Engineer: The target is a DUF7683 domain-containing protein from Gammaproteobacteria: MIQRYIRWYEKEGDAFIGEEPFYLSTIELQFIFSREANYPLLDCYQIDNDQKDNFVRILLHRFDLDKFDYFLESHEAKGYLHELWSENEVEQLFCLAGRGGEEARSQMEPDAELIWSISATSHYEAMEKYYQHMGWGYYASEFLVDRFPYDNK

The starting design is a 68-residue minibinder: MELSKLLKRLIKLVAKKKGISDEDIQELLESFGKDFQVKNPGNGTVYTIPFDDDDYFRQVNVEVGEKS

Computed backbone of the complex, before any changes:
């Protein structure tokens, strides 16, 4: 799967300063960067004043274009299956499949049902996809750490 | 305020894994929502419960709400 990053660098000397992983679909990114539907956006793309407002709502980082150069960068990352289980009309459990979610699933009643599943590289991406599936609007997380891929190395 | 049965079971599981006493678990259940992130999408509340914070965060989310 593909993990997207906003990365920023010093203007002088191009030193790496920081990164924030995020999730937007390839279709959304094609719109932001004025690309056709078959363009996968796998290279490095600069983010300037024309694009930055599309990212302000989803990033914890605040752009400082006077100090830094910003780029969309993408890397292959391992996707992990997540499962949505329902115990009743109002209780759902959304967790990693397999061993990662087993302890949580063991707390459900025996008649709980798997109703949906999705692959994601991070907790944040999984929650964004879950919110989209439920029609709950955008997932907002104040925790930077949950935006990084599970295999962040 | 009443927590769902599923949410209580999950909180107890995580608390016992962290070595919290049964007495402190009961206090935690009564004060839940002060130390956990609470989100309100539509009519529900989503709780994020960390299950492994030593090597890699794996979080479990429980949605509790009145959808119907």
């Amino acid at each position: 799967m593909i993990q997207r990053y906003i990365r920023w660098y010093e203007k002088e000397g191009d030193a790496f300063i920081g990164e924030e992983p995020f999730y937007l679909s390839t279709i959304e990114l094609q719109f932001i960067f004025s690309r056709e539907a078959n363009y996968p956006l796998l290279d490095c793309y600069q983010i300037d004043n024309d694009q930055k407002d599309n990212f302000v709502r989803i990033l914890l980082h605040r752009f400082d274009l006077d100090k830094f150069d910003y780029f969309l960068e993408s890397h292959e990352a391992k996707g992990y299956l997540h499962e949505l289980w329902s115990e009743n009309e109002v209780e759902q459990l959304f967790c990693l499949a397999g061993r990662g979610g087993e302890e949580a699933r063991s707390q459900m009643e025996p008649d709980a049902e798997l109703i949906w599943s999705i692959s994601a590289t991070s907790h944040y991406e999984a929650m964004e996809k879950y919110y989209q599936h439920m029609g709950w609007g955008y997932y907002a997380s104040e925790f930077l750490v949950d935006r990084f891929p599970y295999d962040n190395k | 305020m009443e927590l769902s049965k599923l949410l209580k079971r999950l909180i107890k599981l995580v608390a016992k894994k962290k070595g919290i006493s049964d007495e402190d678990i009961q206090e935690l259940l009564e004060s839940f929502g002060k130390d956990f992130q609470v989100k309100n999408p539509g009519n529900g509340t989503v709780y994020t419960i960390p299950f492994d914070d030593d090597d890699y965060f794996r979080q479990v989310n429980v949605e509790v709400g009145e959808k119907s």

How does it sit?

Analyst: All structures and binding effects here are computed predictions, not measurements. The binder's first helix lays L6, L10 and L13 against a patch including target E103, A104, Q107 and M108, while its R9 and K17 form salt bridges. Its third strand pairs with the target backbone at Q92 and F94, and its P41 and V46 rest on target W136.

Engineer: What happens with R to G at position 9, L to F at 10 and K to I at 17?

Analyst: Predicted binding is weaker. The helix gives up salt bridges to target E87, E109 and E103, and gains bulk where leucine meets target A104 and Q107. Either could hurt, but the variant has no reliable placement to inspect.

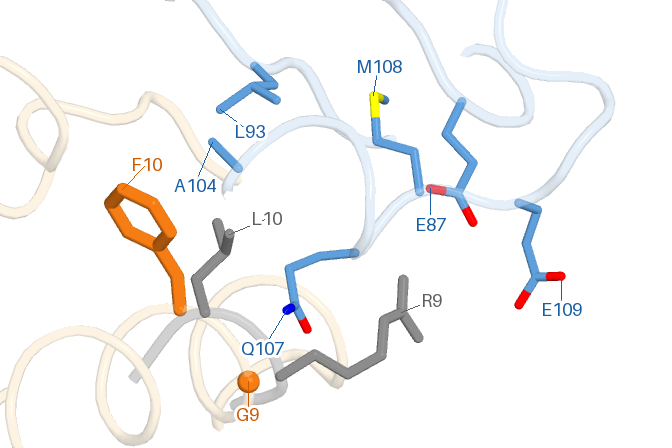
R to G at position 9 and L to F at 10, old side chains gray and new orange, with target residues including E87, A104 and E109 in blue. In every panel, a dashed line is a polar contact in that particular model; the text goes by what most predictions agree on, which may be fewer bonds.

Engineer: And L to F at position 13, Y to R at 56 and E to P at 63?

Analyst: The prediction is about level, so the starting design stays. Binder F13 keeps leucine's partners, target E103 and Q107, while loop residue R56 only grazes target Y150 and K153. Proline lacks an amide hydrogen, which may explain the lost backbone bond to target Q92. The binder also shifts and loses its pairing with target F94.

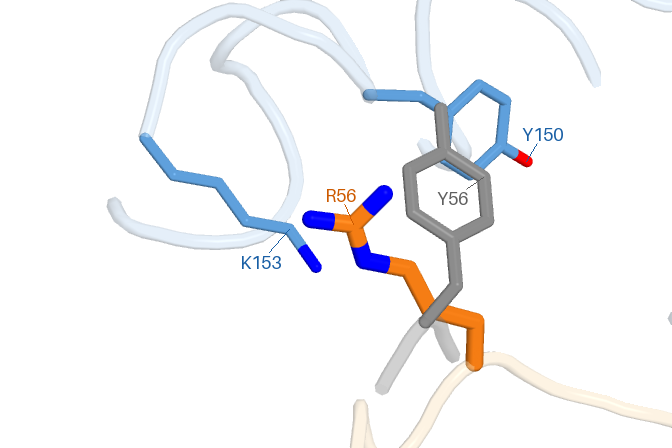
Y to R at position 56 near target Y150 and K153, with the old binder laid onto the new pose.

Engineer: What about L to V at position 6, L to I at 13 and V to F at 46?

Analyst: That comes out behind, with no dependable pose. Both leucines originally touch target Q107, and the valine touches target W136. Beta-branched replacements may suit the helix poorly, or phenylalanine may crowd the tryptophan.

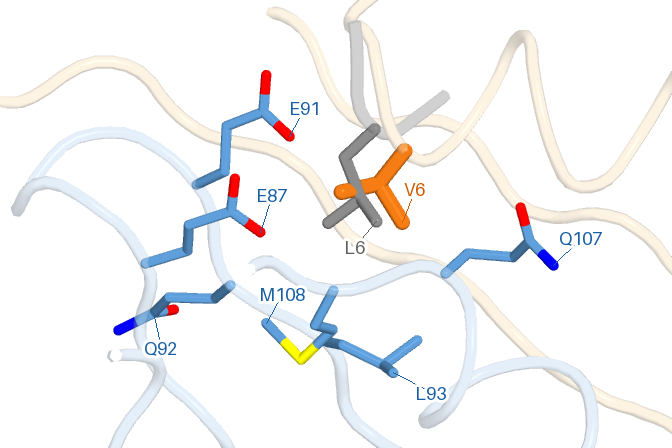
L to V at position 6, with target E91, Q107 and M108.

Engineer: S to Q at position 4, with R to H at 9?

Analyst: The calculation disfavors the pair. Serine, just before the helix, hydrogen bonds to target E91, and arginine reaches target E87 and E109. The new contacts are uncertain, but a shorter, mostly neutral histidine probably cannot replace those salt bridges.

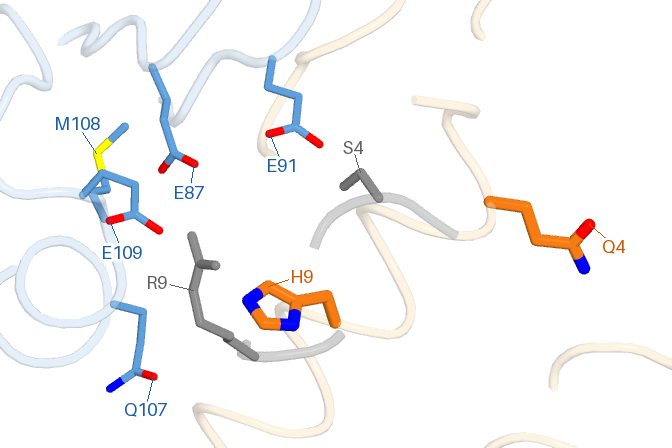
S to Q at position 4 and R to H at 9, overlaid on the earlier pose near target E87, E91 and E109.

Engineer: How about R to M at position 9 and Q to E at 59?

Analyst: These are expected to reduce affinity. Methionine offers the target's glutamates no positive charge, and the third strand gains an acid where glutamine hydrogen bonds to target H123. Both may suit this acidic target poorly, though no clear pose emerges.

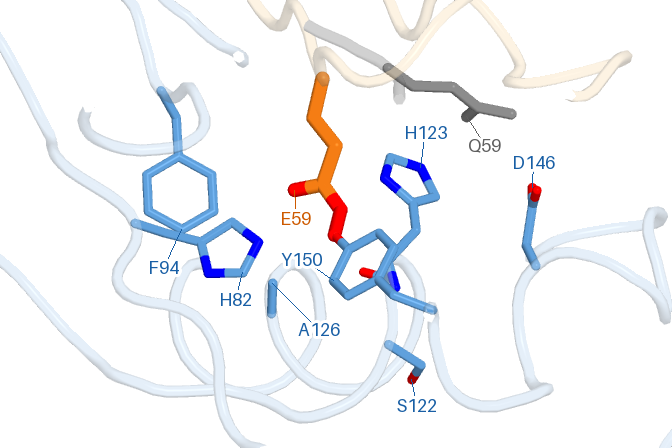
Q to E at position 59, with target H123 and D146.

Engineer: L to R at position 13 and V to S at 62?

Analyst: Predicted binding weakens, and the placement is unresolved. Leucine lies along target E103 and Q107, while valine only skims target Q92 and L93. Polar replacements may cost helix packing or strand stability.

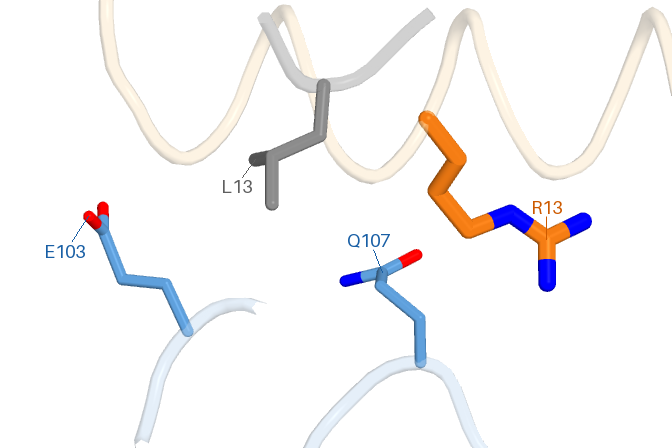
L to R at position 13, overlaid on the earlier pose beside target E103 and Q107.

Engineer: What do L to Y at position 6 and F to L at 57 do?

Analyst: They are expected to hurt. Binder L6 nestles among target E91, Q107 and M108, whereas loop residue F57 hardly reaches target Y150. Tyrosine may fit the leucine's niche badly, but there is no trustworthy pose to confirm it.

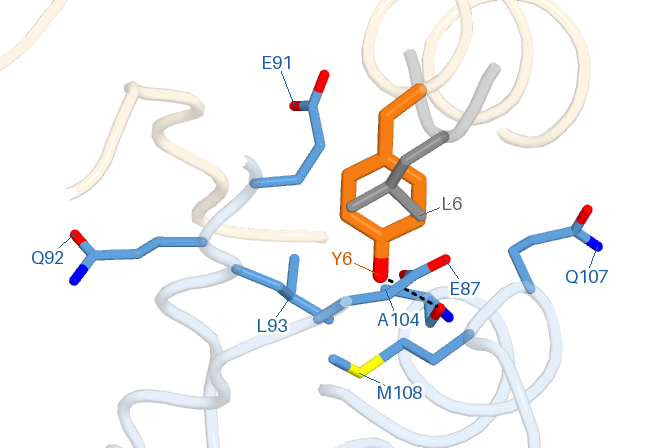
L to Y at position 6, among target E91, Q107 and M108.

Engineer: And L to A at position 6, Q to F at 59 and E to D at 63?

Analyst: This trial falls behind in the prediction and leaves the new contacts unknown. Alanine may underfill the leucine's niche, though the strand residues facing target H123 and W136 change too.

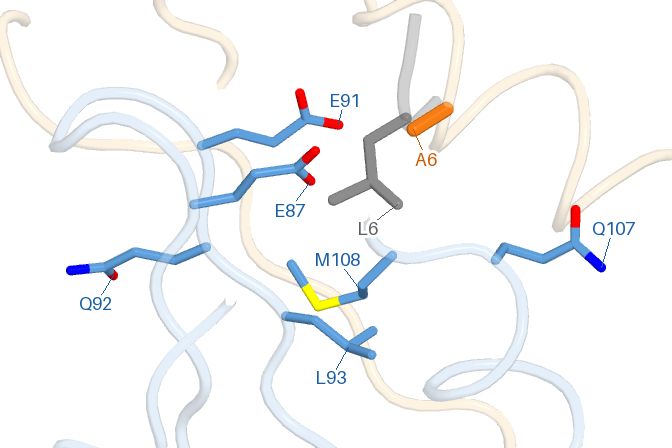
L to A at position 6, near target E91, L93 and M108.

Engineer: L to F at position 6, with K to E at 67?

Analyst: The pair is disfavored, with no settled pose. Binder K67 sits in a loop without a steady partner, so suspicion falls on replacing the well-packed leucine, although added negative charge could also matter.

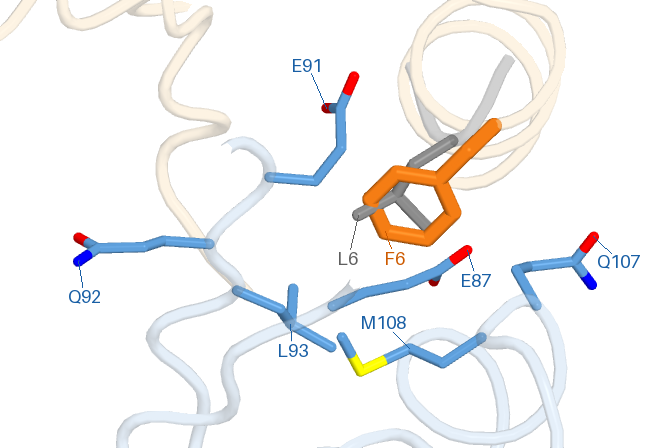
L to F at position 6, beside target E91, Q107 and M108.

Engineer: What of L to V at position 6, V to N at 46 and F to Y at 51?

Analyst: Affinity is expected to drop. The original side chains touch target M108, W136 and A104 respectively. Shortening one and making two more polar plausibly erodes hydrophobic packing, but the resulting arrangement is unclear.

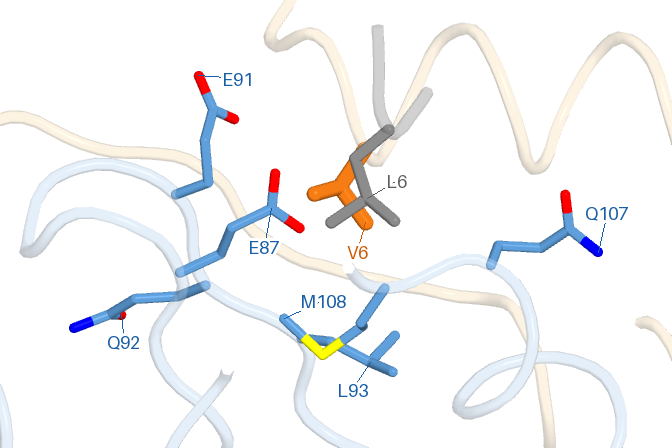
L to V at position 6, with target L93, Q107 and M108.

Engineer: L to F at position 13, plus V to I at both 62 and 64?

Analyst: That comes out behind and cannot be placed reliably. The strand valines only brush target V90, Q92 and L93, and the same phenylalanine appears in the level trial earlier, so the contacts offer no clear explanation.

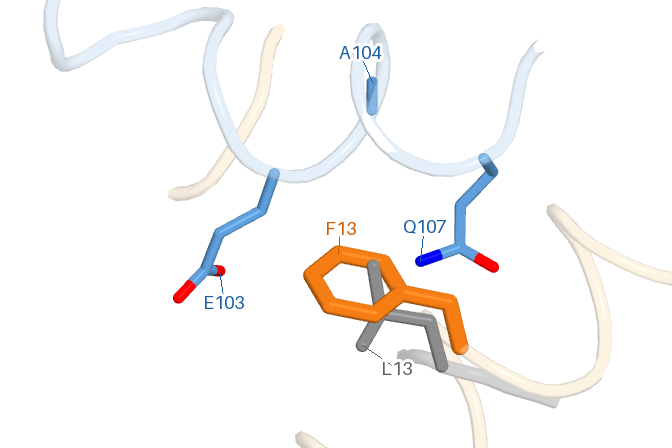
L to F at position 13, near target E103, A104 and Q107.

Engineer: N to L at position 61 and K to I at 67?

Analyst: Predicted binding is weaker, with the pose in doubt. Binder N61 pairs with the backbone of target F94 and hydrogen bonds to target H123. Leucine's side chain cannot hydrogen bond, which may matter more than replacing the unengaged lysine.

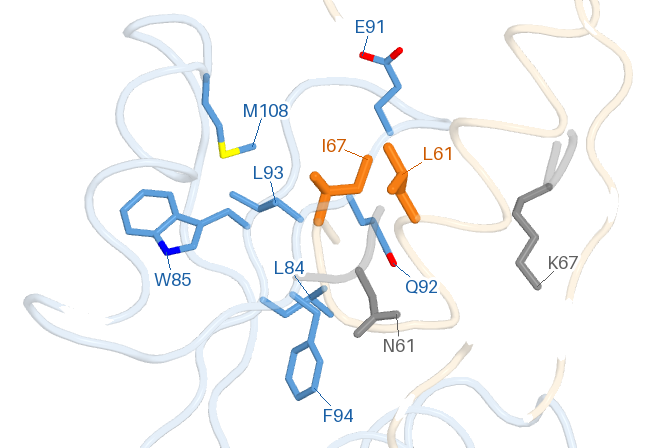
N to L at position 61 and K to I at 67, overlaid on the earlier pose with target Q92, L93 and F94.

Engineer: How do L to K at position 10 and P to V at 41 fare?

Analyst: The calculation disfavors them and gives no firm placement. A charge replaces the leucine against target A104, and the loop loses its rigid proline against target W136. Burying lysine could be costly, but its effect is not isolated.

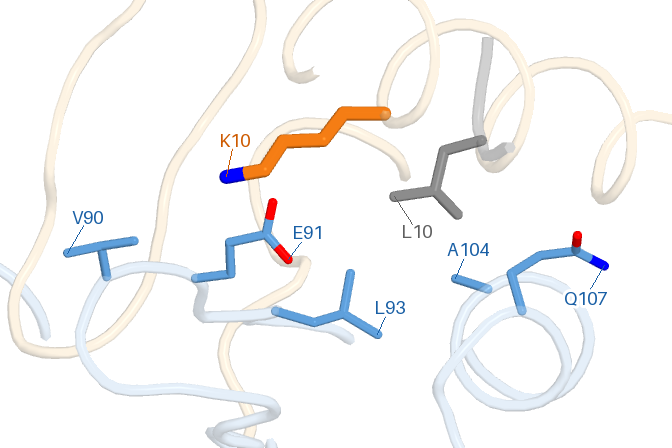
L to K at position 10, overlaid on the earlier pose near target L93, A104 and Q107.

Engineer: K to Y at position 39 and G to K at 65?

Analyst: This pair comes out ahead, giving a new best design so far. In the first strand, a hydrogen bond to the backbone of target A140 gives way to a light touch on target Y131. In the third, lysine loses glycine's faint contact with target V90. These contacts do not explain the gain.

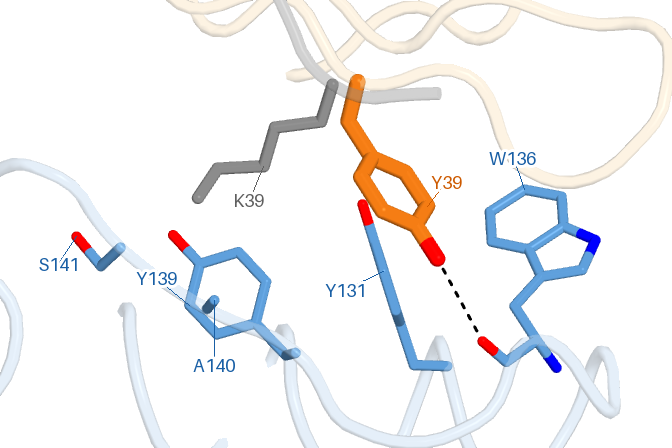
K to Y at position 39, with target Y131, W136 and A140.

Engineer: On that design, what about Q to F at position 59 and E to M at 63?

Analyst: They are expected to enhance affinity, and both carry forward. In this background binder Q59 has no steady partner and E63 only grazes target V90. Phenylalanine now lies against target H123, F143, V145 and D146, while methionine pairs with the backbone of target Q92 and rests on target W136. Covering these aromatic surfaces probably helps. Elsewhere, binder Q37 and N61 gain hydrogen bonds, while K17 and Y56 lose some packing.

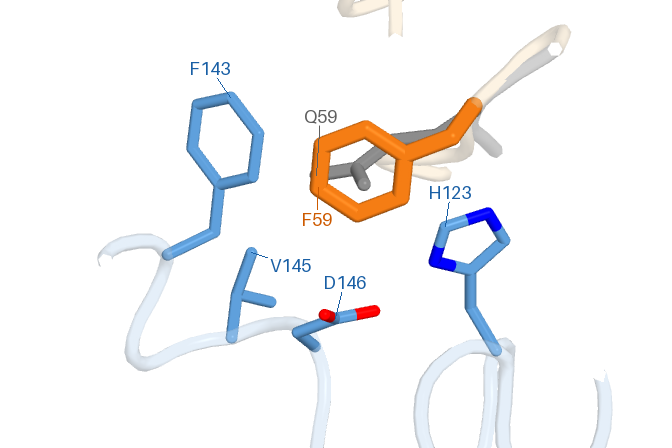
Q to F at position 59, among target H123, F143, V145 and D146.

Engineer: And L to I at position 10, Y to S at 39 and Y to D at 56?

Analyst: Predicted binding is stronger, so all three join the best design so far. Isoleucine keeps leucine's contacts with target A104 and Q107. Binder Y39, by now resting on target Y131, becomes a serine that hydrogen bonds to it. Position 56 loses a slight touch on target K153. The new bond may contribute, but no single change can take the credit.

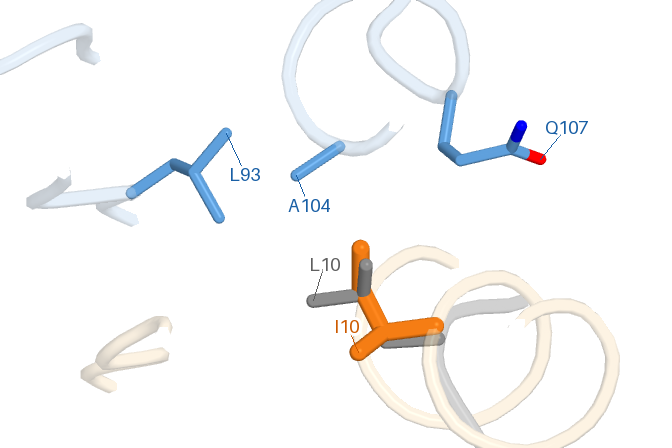
L to I at position 10, beside target L93, A104 and Q107.

Engineer: P to V at position 41 and G to V at 42?

Analyst: The prediction is essentially unchanged, and neither is kept. Binder V41 covers target Y131 and W136 as proline does, and position 42 stays peripheral. Binder S39 loses its hydrogen bond, which suggests that bond is not essential.

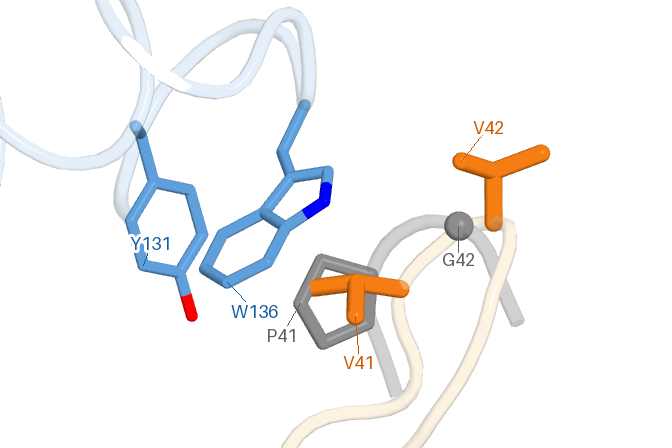
P to V at position 41 and G to V at 42, with target Y131 and W136.

Engineer: R to Q at position 9, I to Q at 10 and K to P at 65?

Analyst: They come out about even and are not adopted. Binder Q9 keeps the hydrogen bond to the backbone of target Q107, and binder K5 takes over the salt bridge to target E109, perhaps compensating. Binder Q10 hydrogen bonds to the backbone of target A104. Proline still touches target V90 but loses the backbone pairing lysine makes in this background, and binder S4 and L6 shed some contacts.

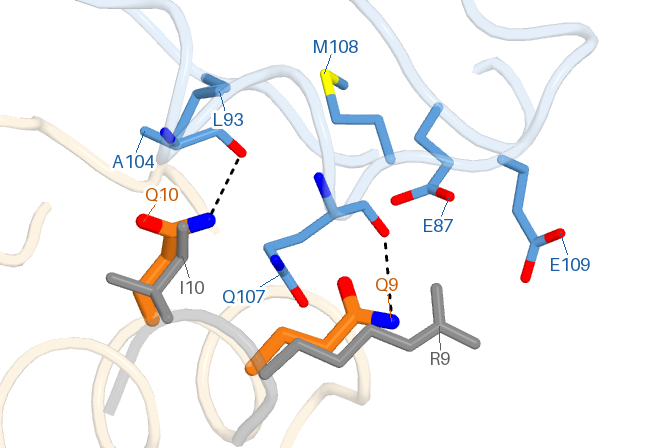
R to Q at position 9 and I to Q at 10, near target A104, Q107 and E109.

Engineer: Which design is best overall?

Analyst: The one carrying I10, S39, D56, F59, M63 and K65, which comes out far ahead of the start in the prediction, with a confidently modelled interface: MELSKLLKRIIKLVAKKKGISDEDIQELLESFGKDFQVSNPGNGTVYTIPFDDDDDFRFVNVMVKEKS

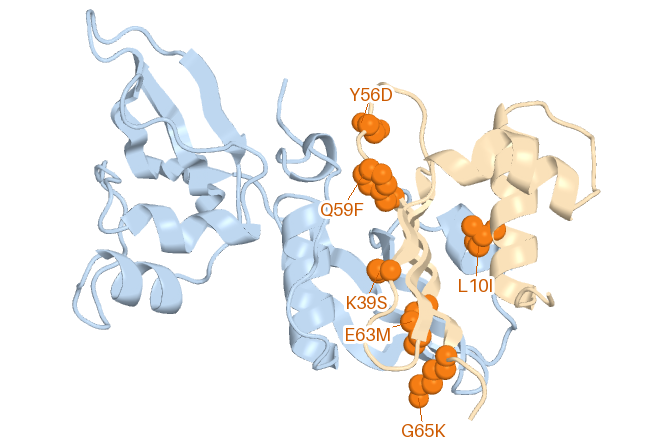
The whole final complex, target pale blue and binder pale orange, with side chains that differ from the start as orange spheres.

Engineer: What does this target want from a binder?

Analyst: The predictions favor a helix with medium aliphatic side chains at positions 6, 10 and 13 around target Q107, flanked by positive charges at 9 and 17 for target E109 and E103. They also favor a strand whose positions 61, 63 and 65 pair with the backbone of target F94, Q92 and V90. That strand carries an aromatic at 59, a hydrogen-bonding asparagine at 61 and methionine at 63. Compact nonpolar residues at binder 41 and 46 cover target W136, with a small polar residue at 39 facing target Y131.

The cautions all come from combined changes. Every variant replacing binder L6 falls behind, even one containing F59, so leucine is the safest choice there. The predictions also argue against phenylalanine or lysine at 10, leucine at 61, and removing the charge at 9 without another partner for target E109. Proline at 63 or 65 costs backbone pairing with no predicted gain.